# Designing a minibinder against a Shewanella DUF4476 protein

The target is a DUF4476 domain-containing protein from Shewanella: MRKLIFLLLIISQSTYAVDSEQAKQAAKNIFEKSSSAYTKESLTKVFTSGGYSEQESSEYATKLLKLFNSDEFIGKIQGIYIKHFTAEELVQISEILDHPAYAKFLRLRPIIQQEMSAEINKITTSIK

The starting binder has 63 residues in three helices: MSLLELILKELSDDDEDEILAYIADYMLKSPEAPGDQSSEEAMEAYAKEVVEQAKKEKEEDNQ

Here is the predicted structure of the unmutated complex.
């Protein structure tokens, strides 16, 4: 009885380790996809629009990109995702982010927003 | 440990890095990102909100 219980605990640890590695890879993909819109150009623009000089803004954008790409920071972000989601949920979210329809949605989102704004402008102009 | 405390640890200790940490924290919590903005006007509004809210949070924490 005691030896069987010990064996079951060992098996559980091995199974958890496999799920943990799968969850870590999914969480990393989720973070990388969610942060892909943080580019040197877009981050520099945040700081220049915030009143910083071009040189300051470029330096700050570089610091943030280094942070967002660091293995230590990514590791801690992975831990946050795993705290809140099961491995299966993280895999499902990761697959949604990789789905071609979702990629098309993200690519077309600015164009669709521009077309929506044009329709709103037509309506506003007709209401005098 | 909060997301903000984590970011502060990964940046340096100077005052400029403190405001950068608050800005990064706000951006990572936002459902939108700077690269998602569809126009120059939208990007300017996003940037102003991010910086203004980060300064507000930093001020509140320092009271």
């Amino acid at each position: 009885m005691r030896k069987l219980i010990f064996l079951l605990l060992i098996i559980s640890q091995s199974t958890y380790a496999v799920d943990s590695e799968q969850a870590k890879q999914a969480a990393k993909n989720i973070f990388e996809k969610s942060s892909s819109a943080y580019t040197k150009e877009s981050l520099t623009k945040v700081f220049t629009s915030g009143g910083y000089s071009e040189q300051e803004s470029s330096e700050y954008a570089t610091k943030l990109l280094k942070l967002f790409n660091s293995d230590e920071f990514i590791g801690k972000i992975q831990g946050i995702y795993i705290k809140h989601f099961t491995a299966e949920e993280l895999v499902q979210i990761s697959e949604i982010l990789d789905h071609p329809a979702y990629a098309k949605f993200l690519r077309l989102r600015p164009i669709i927003q521009q077309e929506m704004s044009a329709e709103i402008n037509k309506i506003t102009t007709s209401i005098k | 440990m909060s997301l903000l405390e984590l970011i502060l640890k990964e940046l340096s200790d100077d005052d400029e890095d403190e405001i950068l940490a608050y800005i990064a924290d706000y951006m990572l919590k936002s459902p939108e990102a700077p690269g998602d903005q569809s126009s120059e006007e939208a990007m300017e509004a996003y940037a102003k909100e991010v910086v203004e809210q980060a300064k507000k949070e930093k001020e509140e924490d320092n009271q």

The site is mostly helical. Target L67, F68 and F73 form a hydrophobic patch, bordered by K63, E72 and K76, that faces binder helices 1 and 2. Target Y38, S42, K45 and V46 meet helix 3 and the loop before it.

All structures and outcomes here are computed, with no experimental confirmation. Each round modifies the parent sequence, the best design so far, and is compared with it.

## Round 1

The substitutions are Q37->F and A47->G. Loop residue Q37 has no steady target contact, while A47 in helix 3 rests on target V46.

The variant ranks better and becomes the parent. F37 lies against target A37, Y38 and S42, whereas G47 only grazes the surface. The added aromatic packing is a plausible cause, though neither substitution is tested alone.

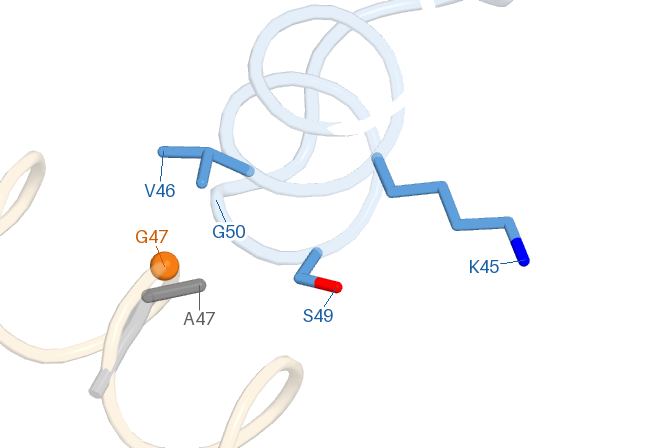
A47->G near target K45, V46, S49 and G50, with the old side chain gray, the new one orange and target residues blue. The close-ups each come from a single predicted structure, whose polar contacts are dashed; the text follows the consensus of the predictions, so the two can differ.

## Round 2

This round combines L28->M, G35->K and V51->N. L28 in helix 2 touches target F68 and F73, G35 has no steady partner, and V51 in helix 3 meets target G50 and Y52.

The result is a far poorer predicted binder. M28 extends to target F31 and Y38, but N51 loses target Y52, and K35 sits against target R109. Adjacent positive charges and lost hydrophobic packing may outweigh the methionine's reach.

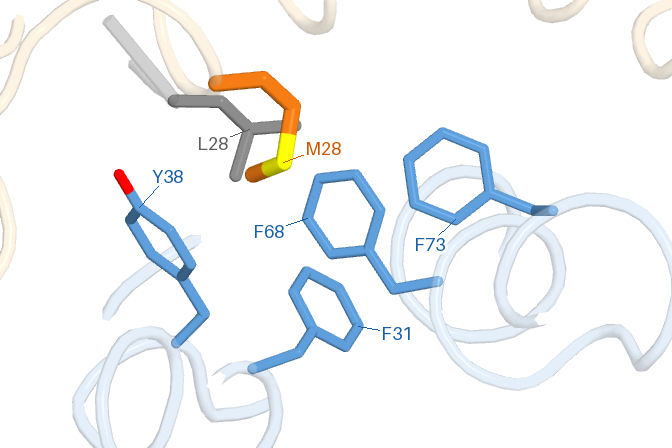
L28->M among target F31, Y38, F68 and F73.

## Round 3

Next come E10->S and A24->N. E10 in helix 1 lies on target L67, E72 and F73, while A24 in helix 2 brushes target L64, L67 and F68.

The design ranks far worse, with no reliable docked structure. Serine may be too short to cover the patch, and asparagine may be hard to bury in such nonpolar surroundings.

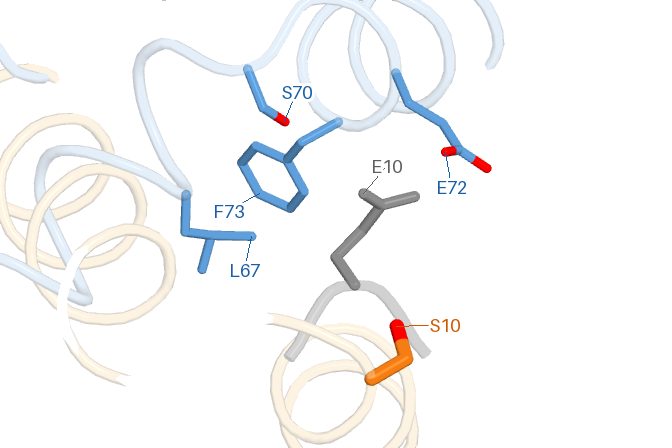
E10->S, overlaid on the parent's pose, with target L67, S70, E72 and F73.

## Round 4

E10->W is paired with L28->K. Both original residues touch target F73, with E10 also on target L67 and E72, and L28 on target F68.

A much weaker binder is expected, and its placement is uncertain. Lysine would bring a charge between aromatic rings, and tryptophan may be too bulky.

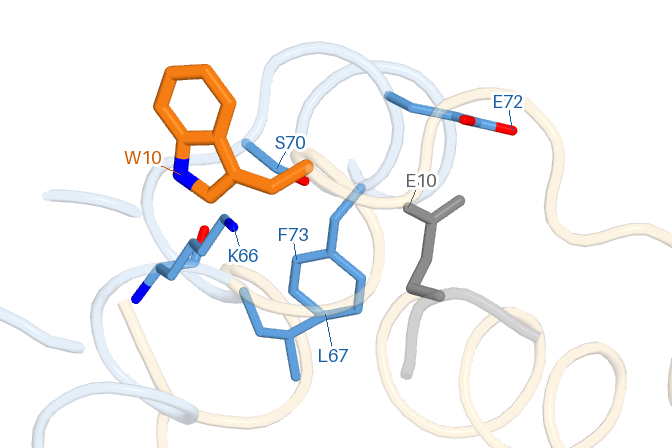
E10->W, overlaid on the parent's pose, with target K66, L67, E72 and F73.

## Round 5

The substitutions are I7->F and D14->W. I7 in helix 1 contacts target F73, and loop residue D14 skims target K63.

This variant ranks worse. F7 reaches target L67, F68 and F73, while W14 gains no firm contact. E10 loses its packing on target E72, so the rigid ring may shift helix 1, but the contacts give no clear explanation.

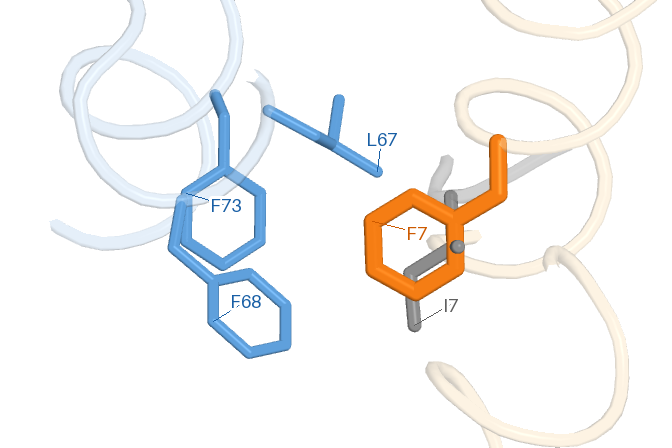
I7->F beside target L67, F68 and F73.

## Round 6

Here D17->Y accompanies Y46->V. Loop residue D17 forms a salt bridge with target K63. Y46 in helix 3 hydrogen-bonds to target Y38 and leans on target V46.

The pair gives a far poorer predicted binder, with no dependable pose. Tyrosine may crowd the loop, or valine may leave a gap where the ring sat.

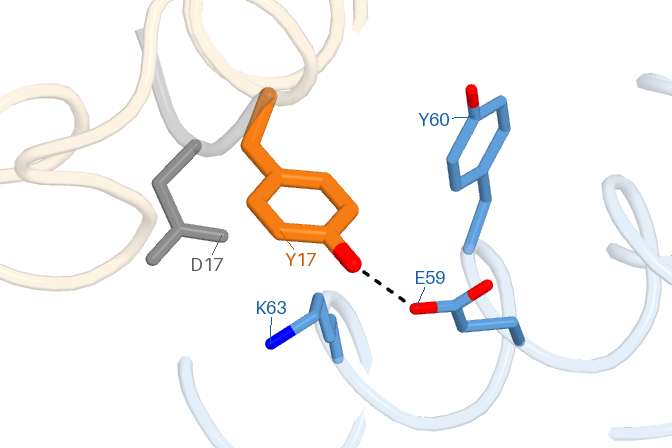
D17->Y near target E59, Y60 and K63.

## Round 7

This round makes E10->L and M43->L. E10 covers target L67 and F73 but carries its negative charge close to target E72. M43 in helix 3 touches target S42 and K45.

The variant is expected to be a stronger binder, and both substitutions enter the parent. L10 keeps the glutamate's neighbors, L43 stays on target K45, and L28 gains target F31. Leucine at 10 probably suits the hydrophobic patch while removing repulsion, though position 43 may contribute.

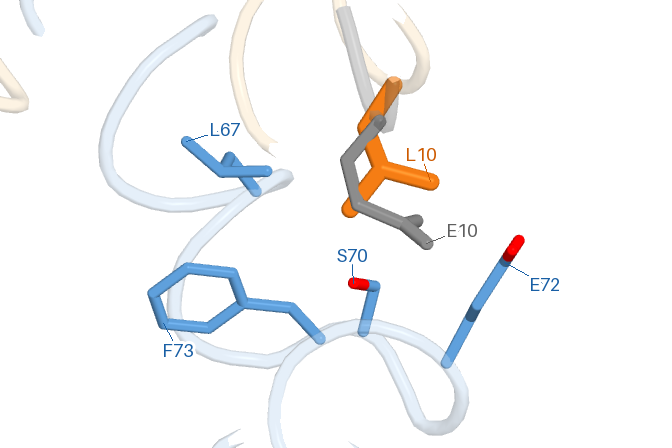
E10->L with target L67, S70, E72 and F73.

## Round 8

The substitutions are L3->E, L11->R and I19->V. In helix 1, L3 lightly touches target F73 and I77, and L11 sits on target L67. I19 in helix 2 grazes target Y52.

The design ranks far worse. E3 only brushes target I80, R11 has no stable partner, and V19 changes little. Putting charges on the nonpolar face of helix 1 is the likely cost.

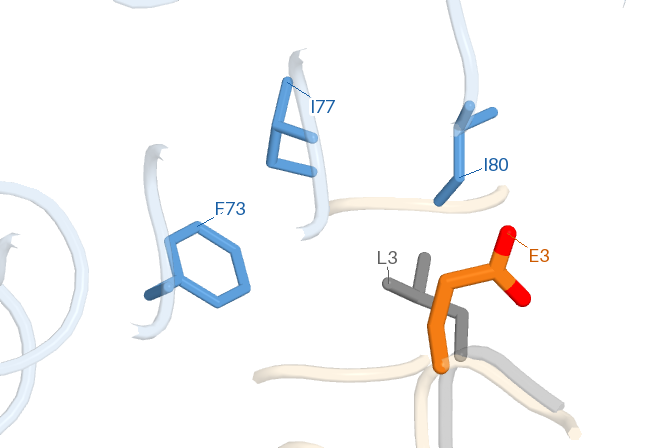
L3->E near target F73, I77 and I80.

## Round 9

L10->V comes with P34->T and K55->R. L10 spans target L67, E72 and F73. Loop residue P34 skims target S34 and A37, and K55 in helix 3 skims target Y52.

This is a poorer predicted binder. T34 and R55 remain marginal, while V10 no longer reaches target F73. Valine may be too short here, and it is also less favorable in a helix.

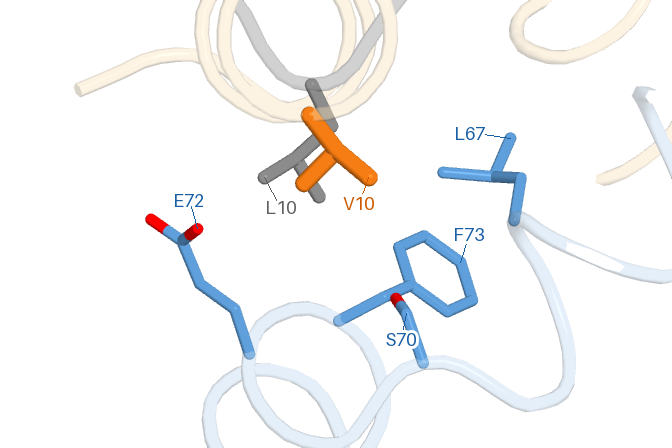
L10->V with target L67, S70, E72 and F73.

## Round 10

Next are I7->A and M27->E. I7 rests on target L67, and M27 in helix 2 contacts target L43 and L64.

Predicted binding is much weaker, and no convincing complex emerges. Alanine removes hydrophobic bulk and glutamate would bury a charge among leucines, so either could be responsible.

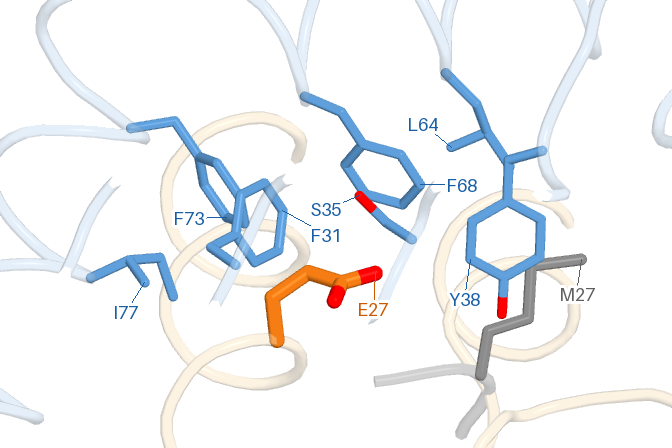
M27->E, overlaid on the parent's pose, with target F31, Y38, L64, F68 and F73.

## Round 11

The substitutions are G35->M and A42->E. G35 just reaches target A37, and A42 in helix 3 has no steady contact.

The ranking is about the same, so the parent stays. M35 settles on target S34, E42 finds no partner, and M27 loses target L43. Small gains and losses may cancel.

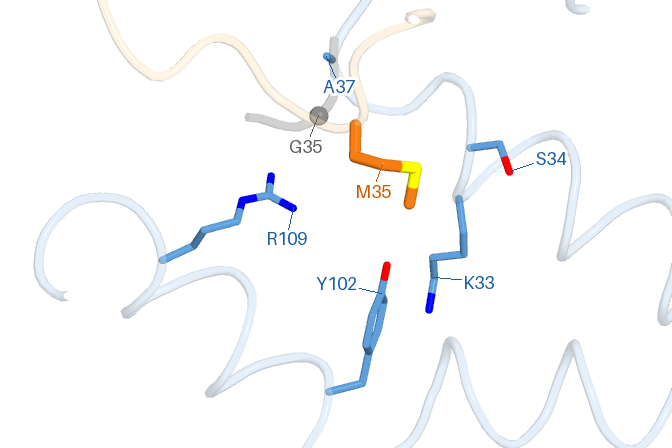
G35->M near target K33, S34, A37, Y102 and R109.

## Round 12

This round combines I7->M, S38->P and Y46->F. I7 touches target L67, and loop residue S38 touches target P110. Y46 lies on target V46 and hydrogen-bonds to target Y38.

The variant ranks better and becomes the parent. M7 spans target L67 and F73, L3 settles onto target F73 and I77, and the M1 backbone hydrogen-bonds to target K76. P38 and F46 keep their predecessors' packing.

Flexible methionine may seat helix 1 better than phenylalanine did, and proline may stiffen the loop. The gain comes despite losing both the Y46 hydrogen bond and the D17 salt bridge, so neither appears essential.

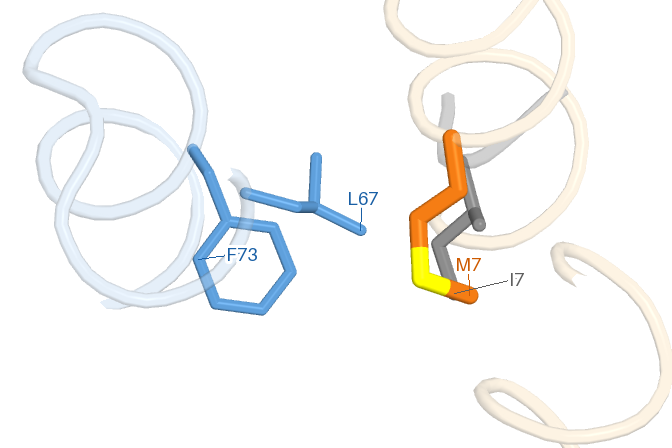
I7->M beside target L67 and F73.

## Round 13

The substitutions are M1->E, D17->N and G35->M. M1 bonds to target K76 through its backbone, D17 now lacks a steady partner, and G35 grazes target A37.

Predicted binding is essentially unchanged, and the parent is kept. E1 preserves the backbone bond, N17 hydrogen-bonds to target K63, and M35 nestles among target K33, S34, L97, Y102 and L106. Why these additions bring no gain is unclear.

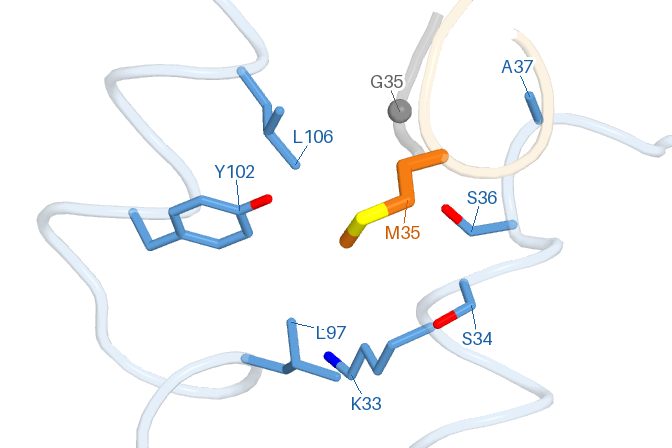
G35->M among target K33, S34, L97, Y102 and L106.

## Round 14

L10->F is paired with L43->F. L10 covers target L67, E72 and F73, while binder L43 meets target S42 and K45.

The design ranks far worse. F10 trades target E72 and F73 for K66 and S70. F43 reaches target V46, which binder F46 no longer touches. Both rings may be too large for their places.

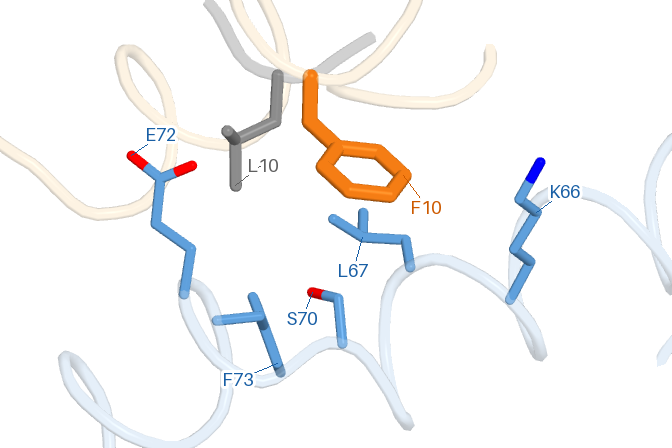
L10->F with target K66, L67, S70, E72 and F73.

## Round 15

Here the substitutions are A33->E and L43->N. Loop residue A33 brushes target A37, and binder L43 lies along target S42 and K45.

The variant is expected to be a much weaker binder and has no trustworthy pose. Asparagine offers less nonpolar surface and supports a helix poorly, while glutamate may disturb the loop.

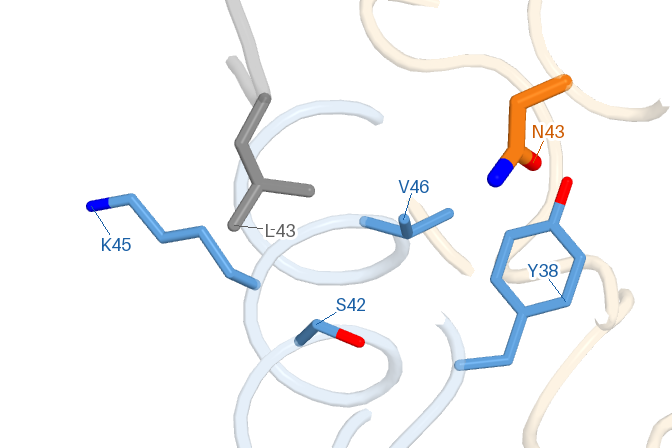
L43->N, overlaid on the parent's pose, with target Y38, S42, K45 and V46.

## Round 16

This round makes Y26->A, G35->M and D36->P. Y26 in helix 2 has no steady target contact, and loop residues G35 and D36 both skim target A37.

It yields a far poorer predicted binder that cannot be placed reliably. G35->M was tolerated earlier, so Y26->A may weaken the binder's own fold, or proline may distort the loop.

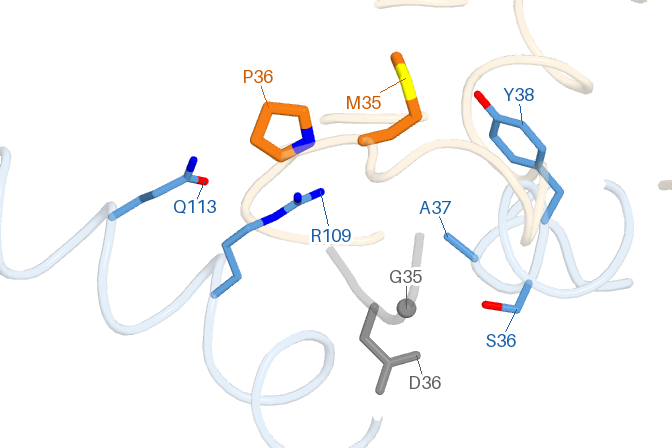
D36->P and G35->M, overlaid on the parent's pose, with target S36, A37, Y38, R109 and Q113.

## Round 17

The substitutions are D17->N and D36->P. D17 has no stable partner, and D36 lightly touches target A37.

The variant ranks about level with the parent, which is retained. N17 hydrogen-bonds to target K63, and P36 makes no steady contact. Since proline is tolerated here, Y26->A becomes the likelier cause in round 16, although a combined effect remains possible.

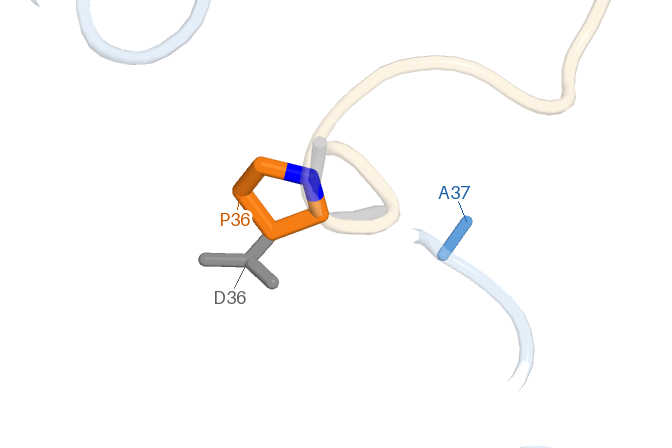
D36->P near target A37.

## The best design

The best design comes from round 12: MSLLELMLKLLSDDDEDEILAYIADYMLKSPEAPGDFPSEEALEAFGKEVVEQAKKEKEEDNQ

It carries I7->M, E10->L, Q37->F, S38->P, M43->L, Y46->F and A47->G. It ranks far better than the start, and its interface is predicted with confidence.

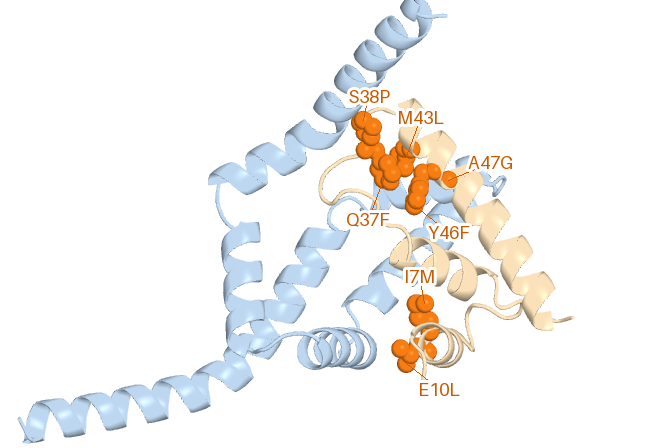
The final complex, with the target pale blue, the binder pale orange and side chains that differ from the start as orange spheres.

## What this target wants

The predictions favor a continuous nonpolar face over target L67, F68 and F73, supplied by binder L3, M7, L10, L11, A24, M27 and L28. Binder L20 and I23 extend it to target F47. Size appears to matter: variants with leucine at 10 and methionine at 7 rank above those with smaller or aromatic residues there.

Around target Y38, K45 and V46, they favor aromatic rings at binder 37 and 46 and leucine at 43, with E40 and E44 pairing with target K45. Binder Y26 seems worth keeping, possibly for the fold.

The predictions argue against charges on the hydrophobic face, like charges near target E72 or R109, and asparagine at 24 or 43. Extra contacts from binder 17 and 35 bring no clear benefit. Because substitutions always came in groups, each single-position preference remains an inference.